# Fitting a nanobody to an acidic face of a HicA toxin

How does a protein grip a surface where acidic side chains lie beside small nonpolar ones? Carboxylates need polar partners to replace the water they lose on burial, while alanines offer only a shallow surface to pack against. This site on a bacterial HicA family toxin, from a type II toxin-antitoxin system, poses both problems.

Target sequence: MRIRNLIAQLEDAGFVLVRTRGDHRIYEYRDATDHHLIAEVTIAGHDPDNAPPYLIREVRDAIEAAGGTWED

The binder is a nanobody of 121 residues, with binding loops CDR1, CDR2 and CDR3.

Starting design: QVQLVESGGGMVQPGGSLRLSCAASGFTGILYRMSWVRRAPGKGPEWVSYISYLGSYTDYADSVKGRFTISRDNAKNTLYLQMNSLKPEDTALYYCARLSRSGGEYEPDIWGQGTQVTVSS

Structure prediction before any mutation:
């Protein structure tokens, strides 16, 4: 799975890119009403790169914690 | 008010097992990344283990891999550390820590008083 696919799943789940620091992109999911932070995840690497297994697990974990659906 | 309380420590012989618990209160239905950290006598803090929001990813210091297992029960707001094959060098005060992002790094923002683990003949 490539980094671009992880990002597509984050965006589909309603995560928003809020900050970039070098090759680290920080995505957040916030409550629609009071905007408190519900979950966040940092993506290291570039879109064409293969995602390491730990990052795939972290992204899925964050999406599901936000109440979203992960697509295999 | 937000509070973390560790328990389950005690004295055990080498090769023994203990299960630590960390009860969270004041978390209003929000999930956090969590860690276990220990402080041995005369030493600074040493990271032990990490767990993601739902437990889909866990990680361990090399010194405890294969012996310790971190887990969580979010319905009970409780974090666990199962410690097997304990060694004298595992003797320490064990803390659980809630992590938040600060400046691009995950750092403890709240931790408990600790629970003492002593591994001795």
């Amino acid at each position: 799975m490539r980094i671009r696919n992880l990002i597509a799943q984050l965006e589909d789940a309603g995560f928003v890119l809020v900050r970039t620091r070098g090759d680290h992109r920080i995505y957040e999911y916030r409550d629609a009403t009071d905007h408190h932070l519900i979950a966040e995840v940092t993506i290291a690497g570039h879109d064409p790169d293969n995602a390491p297994p730990y990052l795939i697990r972290e992204v899925r974990d964050a999406i599901e914690a936000a109440g979203g659906t992960w697509e295999d | 008010q937000v509070q973390l309380v560790e328990s389950g420590g005690g004295m055990v012989q080498p090769g023994g097992s203990l299960r630590l618990s960390c009860a969270a209160s004041g978390f209003t239905g929000i999930l956090y990344r969590m860690s276990w950290v220990r402080r041995a006598p005369g030493k600074g803090p040493e990271w032990v283990s990490y767990i993601s929001y739902l437990g889909s990813y866990t990680d361990y210091a090399d010194s405890v891999k294969g012996r310790f297992t971190i887990s969580r029960d979010n319905a009970k707001n409780t974090l666990y550390l199962q410690m097997n094959s304990l060694k004298p060098e595992d003797t320490a005060l064990y803390y659980c820590a809630r992590l938040s992002r600060s400046g691009g790094e995950y750092e403890p923002d709240i931790w408990g008083q600790g629970t003492q683990v002593t591994v001795s003949s």

Numbering runs sequentially along each chain and follows no antibody scheme. Every substitution is in the binder. All structures and outcomes here are computed predictions, untested by experiment.

## 1. L54E

In CDR2, L54 rests against target D61, E64 and A65, and its backbone hydrogen-bonds to D61. How does L54E affect binding?

Result: Predicted binding is greatly impaired, so the starting design stays. No reliable pose emerges. Losing leucine's nonpolar fit probably hurts, and a negative charge beside two acids may add to the cost.

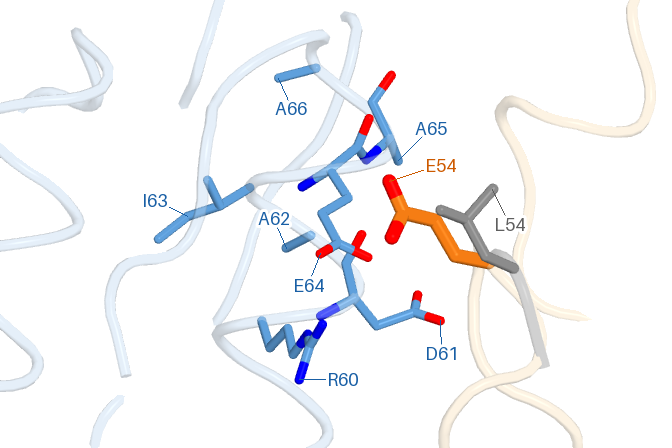
L54E is overlaid on the earlier pose near target D61, E64 and A65, with the old side chain gray, the new one orange and target residues blue. Each close-up shows one of several predicted models, with close polar atoms joined by dashes; the text goes by what most predictions agree on, which may be fewer bonds.

## 2. G103H

G103, in CDR3, hydrogen-bonds through its backbone to target R21. Does binding rise after G103H?

Result: No, predicted binding stays about level, and the substitution is not kept. Histidine only grazes target R21, which suggests that the lost backbone bond contributes little.

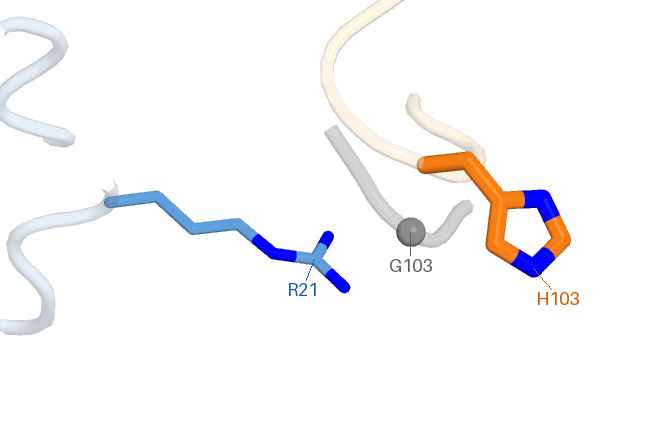
G103H is shown beside target R21.

## 3. L31R, S56G and G103D

L31 in CDR1 brushes target I38 and A65, S56 in CDR2 bonds to target D61 through both backbone and side chain, and G103 bonds to target R21. Do L31R, S56G and G103D together impair binding?

Result: Yes, predicted binding is severely impaired, and the candidate is dropped. Without a dependable pose, and with three changes at once, no single substitution can be blamed.

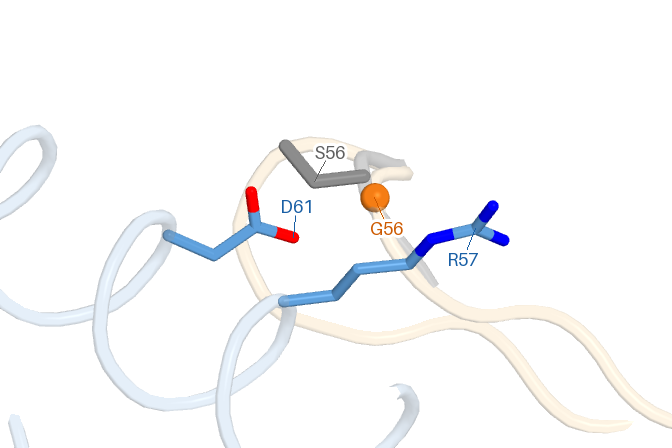
S56G is shown with target R57 and D61.

## 4. Y57R

The binder's Y57, in CDR2, lies against target Y54, R57 and E58. What does Y57R do to binding?

Result: Modelled binding becomes far weaker, so the starting design remains. The binder cannot be placed with confidence. One plausible cause is repulsion between the long new arginine and the target's own R57.

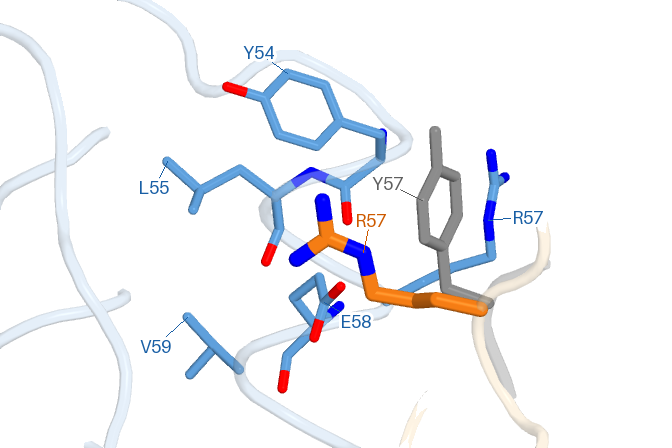
Y57R is overlaid on the earlier pose near target Y54, R57 and E58.

## 5. Y53W

Y53, in CDR2, covers target A39, A62 and A65. It also hydrogen-bonds to the backbone of target E40, while its own backbone bonds to target D61. Does Y53W strengthen binding?

Result: No, predicted binding falls steeply, and tyrosine stays. There is no trustworthy pose to inspect. Tryptophan lacks the hydroxyl and probably fits the alanine patch less well.

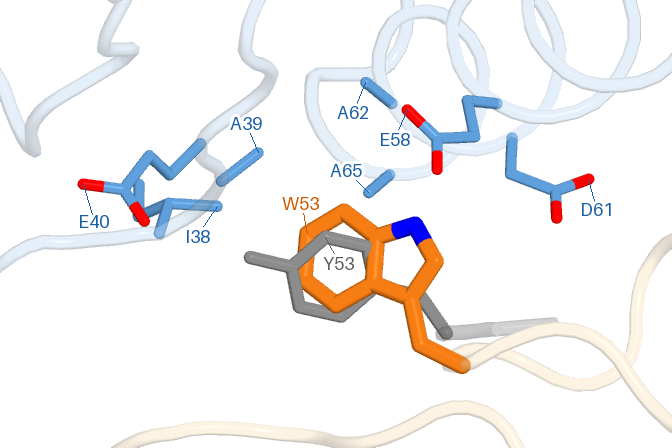
Y53W is shown with target A39, E40, A62 and A65.

## 6. Y57N

The ring of binder Y57 meets target Y54, R57 and E58 without hydrogen-bonding to them. Does Y57N weaken binding?

Result: No, it improves predicted binding, giving the best design so far. Asparagine hydrogen-bonds to target R57, E58 and the backbone of Y54, while still touching Y54 and R57. These bonds apparently outweigh two losses elsewhere: binder Y50's packing against target E58, and binder R101's salt bridge to target E40. A short amide can both donate and accept hydrogen bonds, which may suit a spot with both charges.

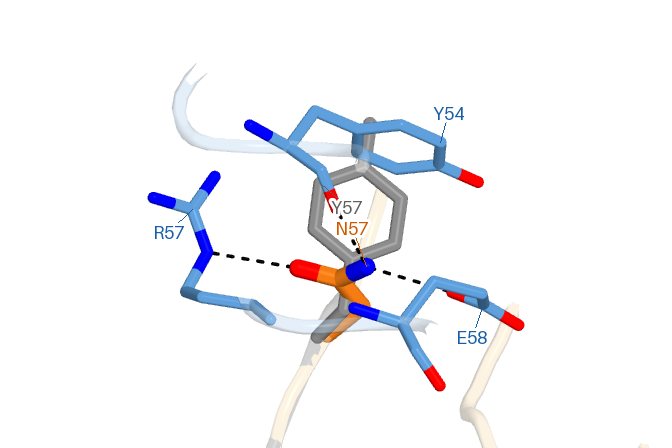
Y57N is shown with target Y54, R57 and E58.

## 7. G103D

With N57 in the binder, G103 has no lasting contact with the target. How does binding respond to G103D alone?

Result: Predicted binding improves, and D103 is carried forward with N57. The aspartate forms salt bridges with target R19 and R21 and leans against R21. Pairing with this basic patch probably explains the gain.

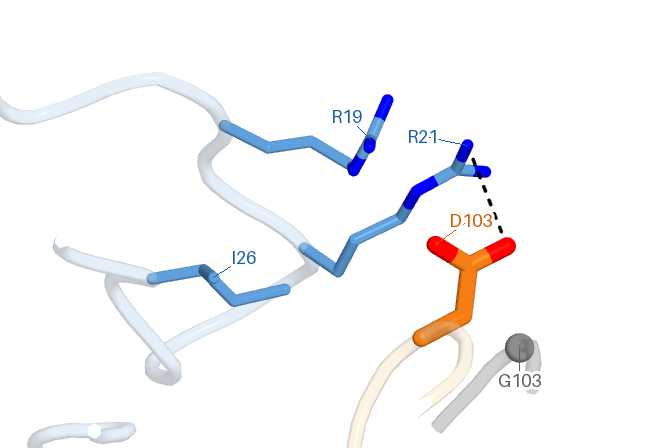
G103D is shown with target R19, R21 and I26.

## 8. L31M, L54K and R101S

L31 skims target I38 and A65, and L54 contacts target D61, E64 and A65. In the best design so far, R101 of CDR3 again forms a salt bridge with target E40 and also bonds to target T42. Does binding rise after L31M, L54K and R101S?

Result: No, computed binding drops sharply, and none is kept. M31 reaches target A65 and K54 retains leucine's contacts, but S101 merely touches target E40. The missing salt bridge and hydrogen bond are plausible causes, although this candidate does not isolate them.

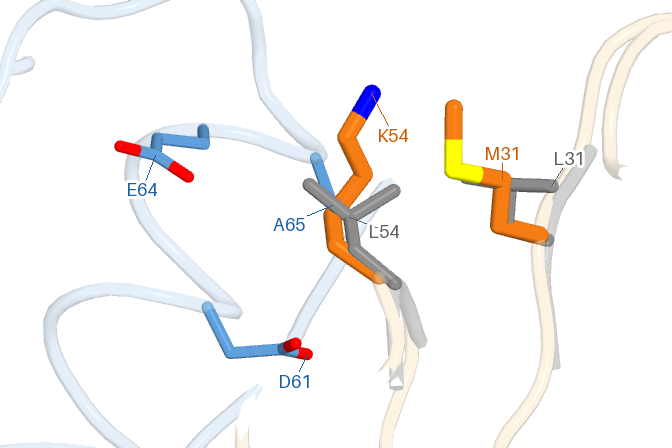
L54K and L31M are shown with target D61, E64 and A65.

## 9. N57Y, L99F and Y106P

N57 hydrogen-bonds to target Y54, R57 and E58. In CDR3, L99 makes no stable contact and Y106 grazes target E40 and E58. Do N57Y, L99F and Y106P harm binding?

Result: Yes, predicted binding is impaired, so all three are set aside. Y57 packs against the same neighbours without the hydrogen bonds, and neither F99 nor P106 holds the target. Binder R101 shifts its packing from target E40 to L37. The decline fits the earlier preference for asparagine, though the CDR3 changes may contribute.

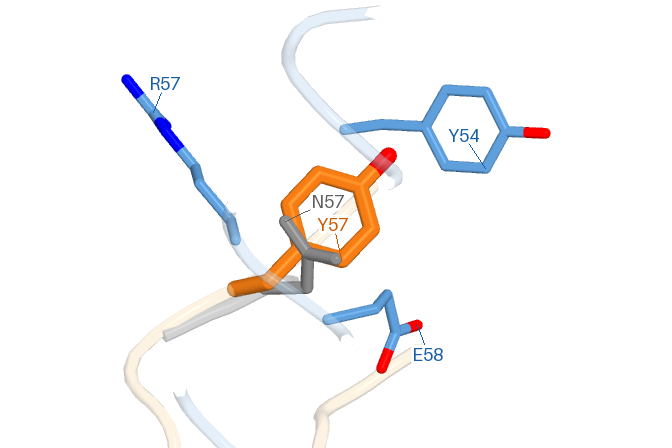
N57Y is shown with target Y54, R57 and E58.

## 10. G104K

G104, in CDR3, only just reaches target I26. What is the effect of G104K?

Result: Modelled binding weakens, and glycine stays. Lysine makes only glancing contact with target H24. Binder S102 gains bonds to target E40, but binder R33 loses its salt bridges to target E40 and E58 and its bond to the E40 backbone. Binder R101 also approaches the like-charged target R19. The cost seems to come from disturbing neighbours.

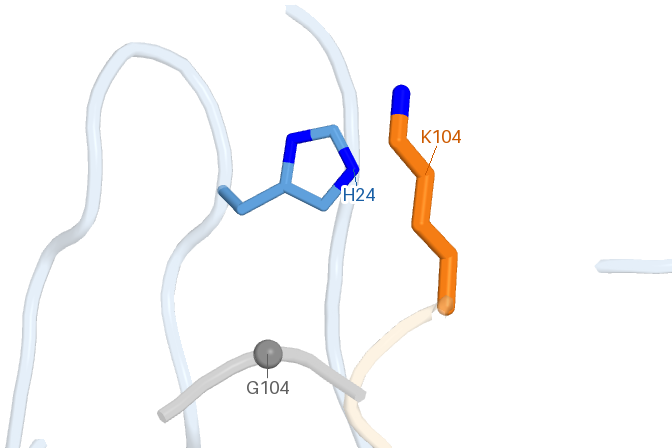
G104K is shown near target H24, with the earlier binder overlaid on the new pose.

## 11. D103Q

D103 pairs with target R19 and R21. Does D103Q increase binding?

Result: No, predicted binding falls, and aspartate is retained. Neutral glutamine loses both salt bridges and scarcely meets target R21, supporting the idea that negative charge helps here.

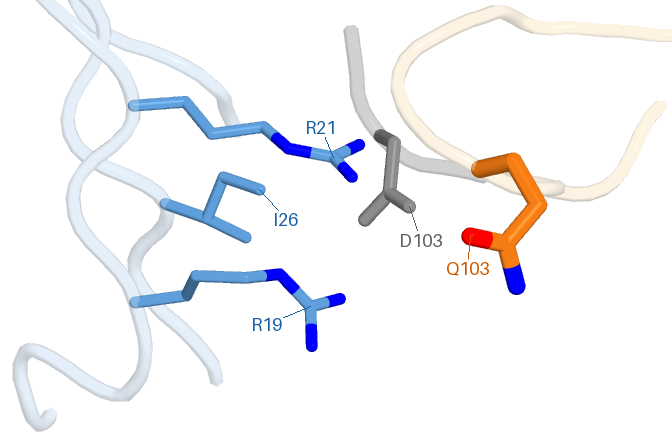
D103Q is shown with target R19, R21 and I26.

## 12. I30L, S56G and Y106L

I30 in CDR1 sits against target H36, S56 bonds to target D61, and Y106 brushes target E40 and E58. Do I30L, S56G and Y106L impair binding?

Result: No, predicted binding improves, and all three enter the best design so far. G56 keeps the backbone bond to target D61, L30 lightly touches target H36 and L37, and L106 grazes target E40. Binder D103 loses its salt bridge to target R19 and its packing against R21. The contacts do not explain this gain, and the credit cannot be divided.

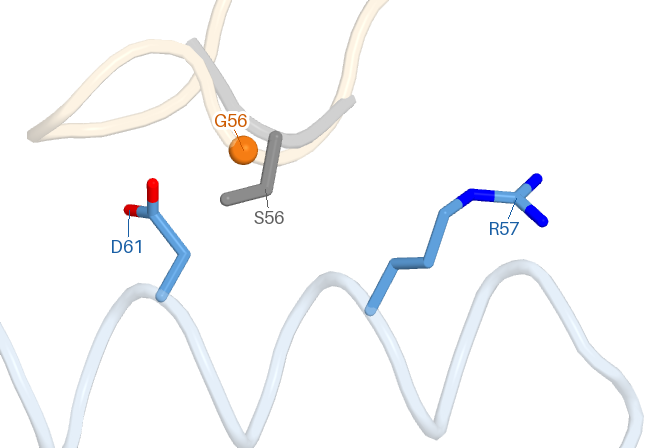
S56G is shown beside target R57 and D61.

## 13. S52Y

S52, in CDR2, touches target D61 and hydrogen-bonds to it. How does S52Y change binding?

Result: Predicted binding is far weaker, so serine stays. No convincing pose is found. A tyrosine ring probably cannot fit where the loop wraps closely around the aspartate.

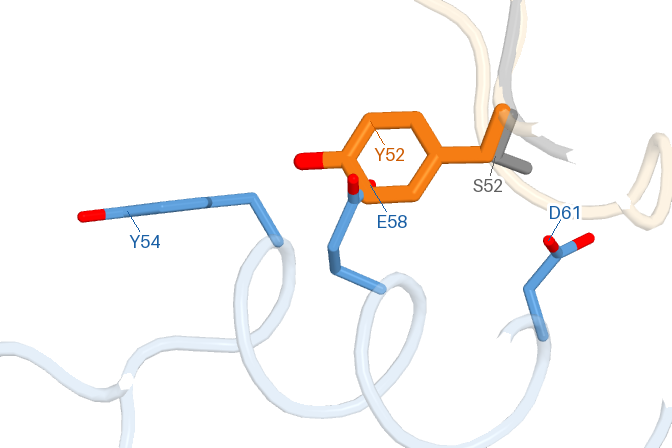
S52Y is overlaid on the earlier pose near target Y54, E58 and D61.

## 14. R101W

R101 lies along target E40, pairs with its charge and bonds to target T42. Does binding rise after R101W?

Result: No, computed binding falls a long way, and arginine is kept. Tryptophan rests on target E40 and T42 but makes neither polar interaction. Packing alone appears to be a poor replacement.

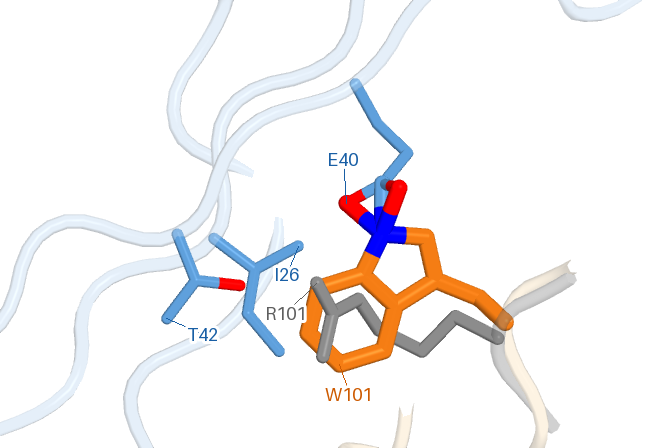
R101W is shown with target I26, E40 and T42.

## 15. L54H

L54 now lies against target E64 and A65, with its backbone bonded to target D61. Does L54H weaken binding?

Result: Yes, predicted binding suffers greatly, and leucine remains. The pose is uncertain. Since glutamate also fares badly, leucine's shape and nonpolar surface probably matter beyond simply avoiding a negative charge.

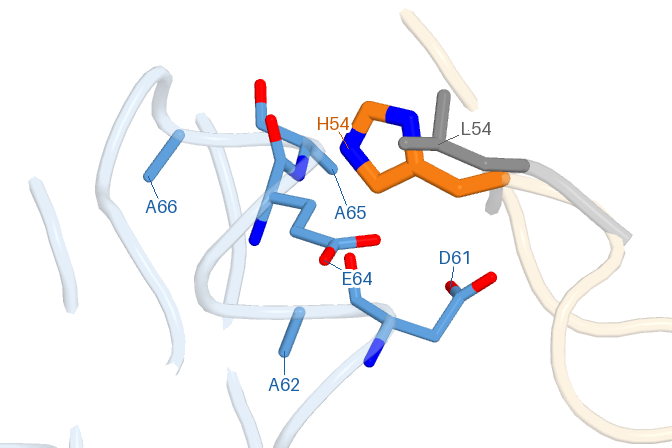
L54H is overlaid on the earlier pose near target D61, E64 and A65.

## 16. Y50H, G55F and R101F

In CDR2, Y50 hydrogen-bonds to target E58, and the G55 backbone bonds to target D61. R101 engages target E40 and T42. What happens to binding with Y50H, G55F and R101F?

Result: Modelled binding is severely impaired, and the candidate is dropped. It has no reliable pose. Losing arginine could be enough, judging by R101W, but the other substitutions may also hurt.

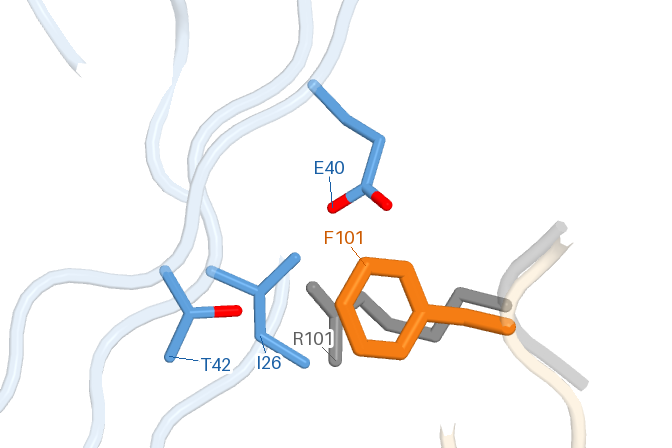
R101F is overlaid on the earlier pose near target I26, E40 and T42.

## 17. R33N, S52R and Y53L

R33, in CDR1, forms salt bridges with target E40 and E58. S52 bonds to target D61, and Y53 covers the target's alanine patch. Do R33N, S52R and Y53L strengthen binding?

Result: No, predicted binding drops steeply, and none is adopted. The model settles on no clear pose. Several central interactions are probably lost together, in shares that cannot be separated.

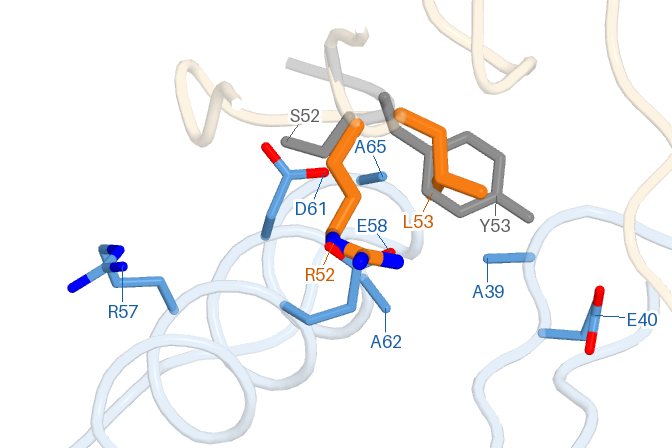
Y53L and S52R are overlaid on the earlier pose near target A39, E40, E58 and D61.

## 18. G29A, L54T and N57Y

G29 in CDR1 has no persistent target contact, L54 rests on target E64 and A65, and N57 bonds to target Y54, R57 and E58. Do G29A, L54T and N57Y impair binding?

Result: Yes, predicted binding is much weaker, and the best design so far stands. No dependable pose is available. Earlier candidates cast suspicion on replacing binder L54 and N57, but neither effect is isolated here.

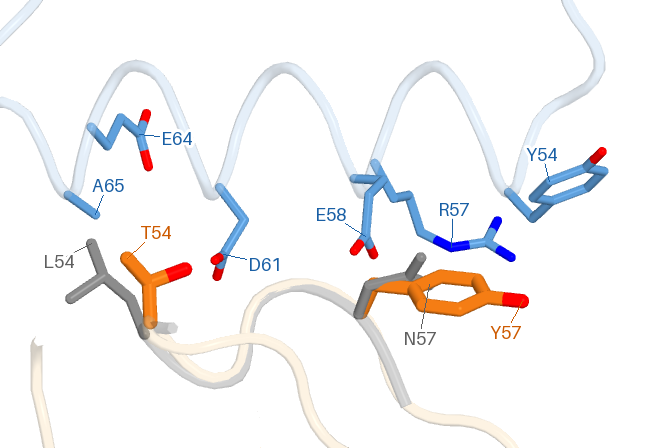
N57Y and L54T are overlaid on the earlier pose near target Y54, R57, E58, E64 and A65.

## 19. Y53N

Y53 spans target A39, A62 and A65 to reach the backbone of target E40. How does binding fare with Y53N?

Result: Predicted binding is greatly impaired, so tyrosine stays. The binder's placement is unresolved. Asparagine is probably too short to do both jobs, and the poor showing of the larger tryptophan suggests a specific fit for tyrosine.

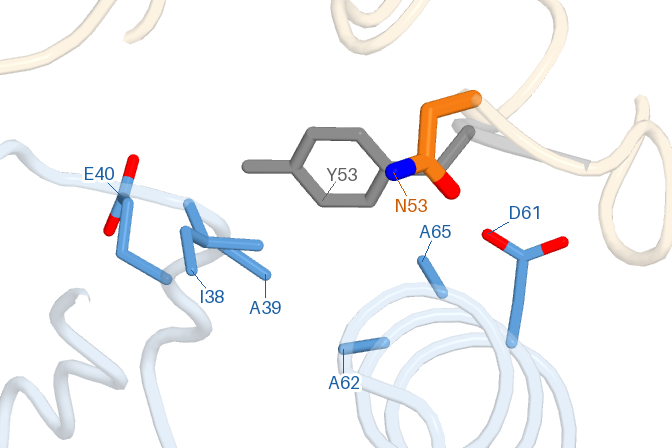
Y53N is overlaid on the earlier pose near target A39, E40, A62 and A65.

## What this target wants from a binder

The best design overall carries I30L, S56G, Y57N, G103D and Y106L. Its predicted binding is far better than that of the start, and its interface is modelled with confidence.

Final design: QVQLVESGGGMVQPGGSLRLSCAASGFTGLLYRMSWVRRAPGKGPEWVSYISYLGGNTDYADSVKGRFTISRDNAKNTLYLQMNSLKPEDTALYYCARLSRSDGELEPDIWGQGTQVTVSS

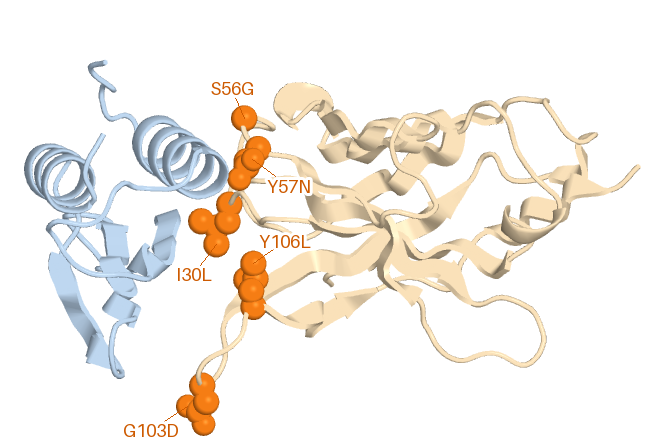
The whole final complex is shown with the target pale blue, the binder pale orange and the side chains that differ from the start as orange spheres.

The predictions favor a CDR2 that surrounds target D61 with hydrogen bonds, from a small serine at binder position 52 and the backbone of positions 53 to 56. They favor tyrosine at 53 over the alanine patch, leucine at 54 against target E64 and A65, and a short neutral amide at 57 to bond with target Y54, R57 and E58.

The other central acids are met by polar partners. Binder R101 pairs with target E40, binder R33 with target E40 and E58, and binder Y50 bonds to target E58, although only R101 is varied alone. Aspartate is favored at binder position 103, near the target's basic patch, but it is not among the final model's firm contacts.

The predictions argue against bulk at binder position 52, resizing the ring at 53, polar replacements at 54, arginine at 57, removing arginine at 101, and lysine at 104.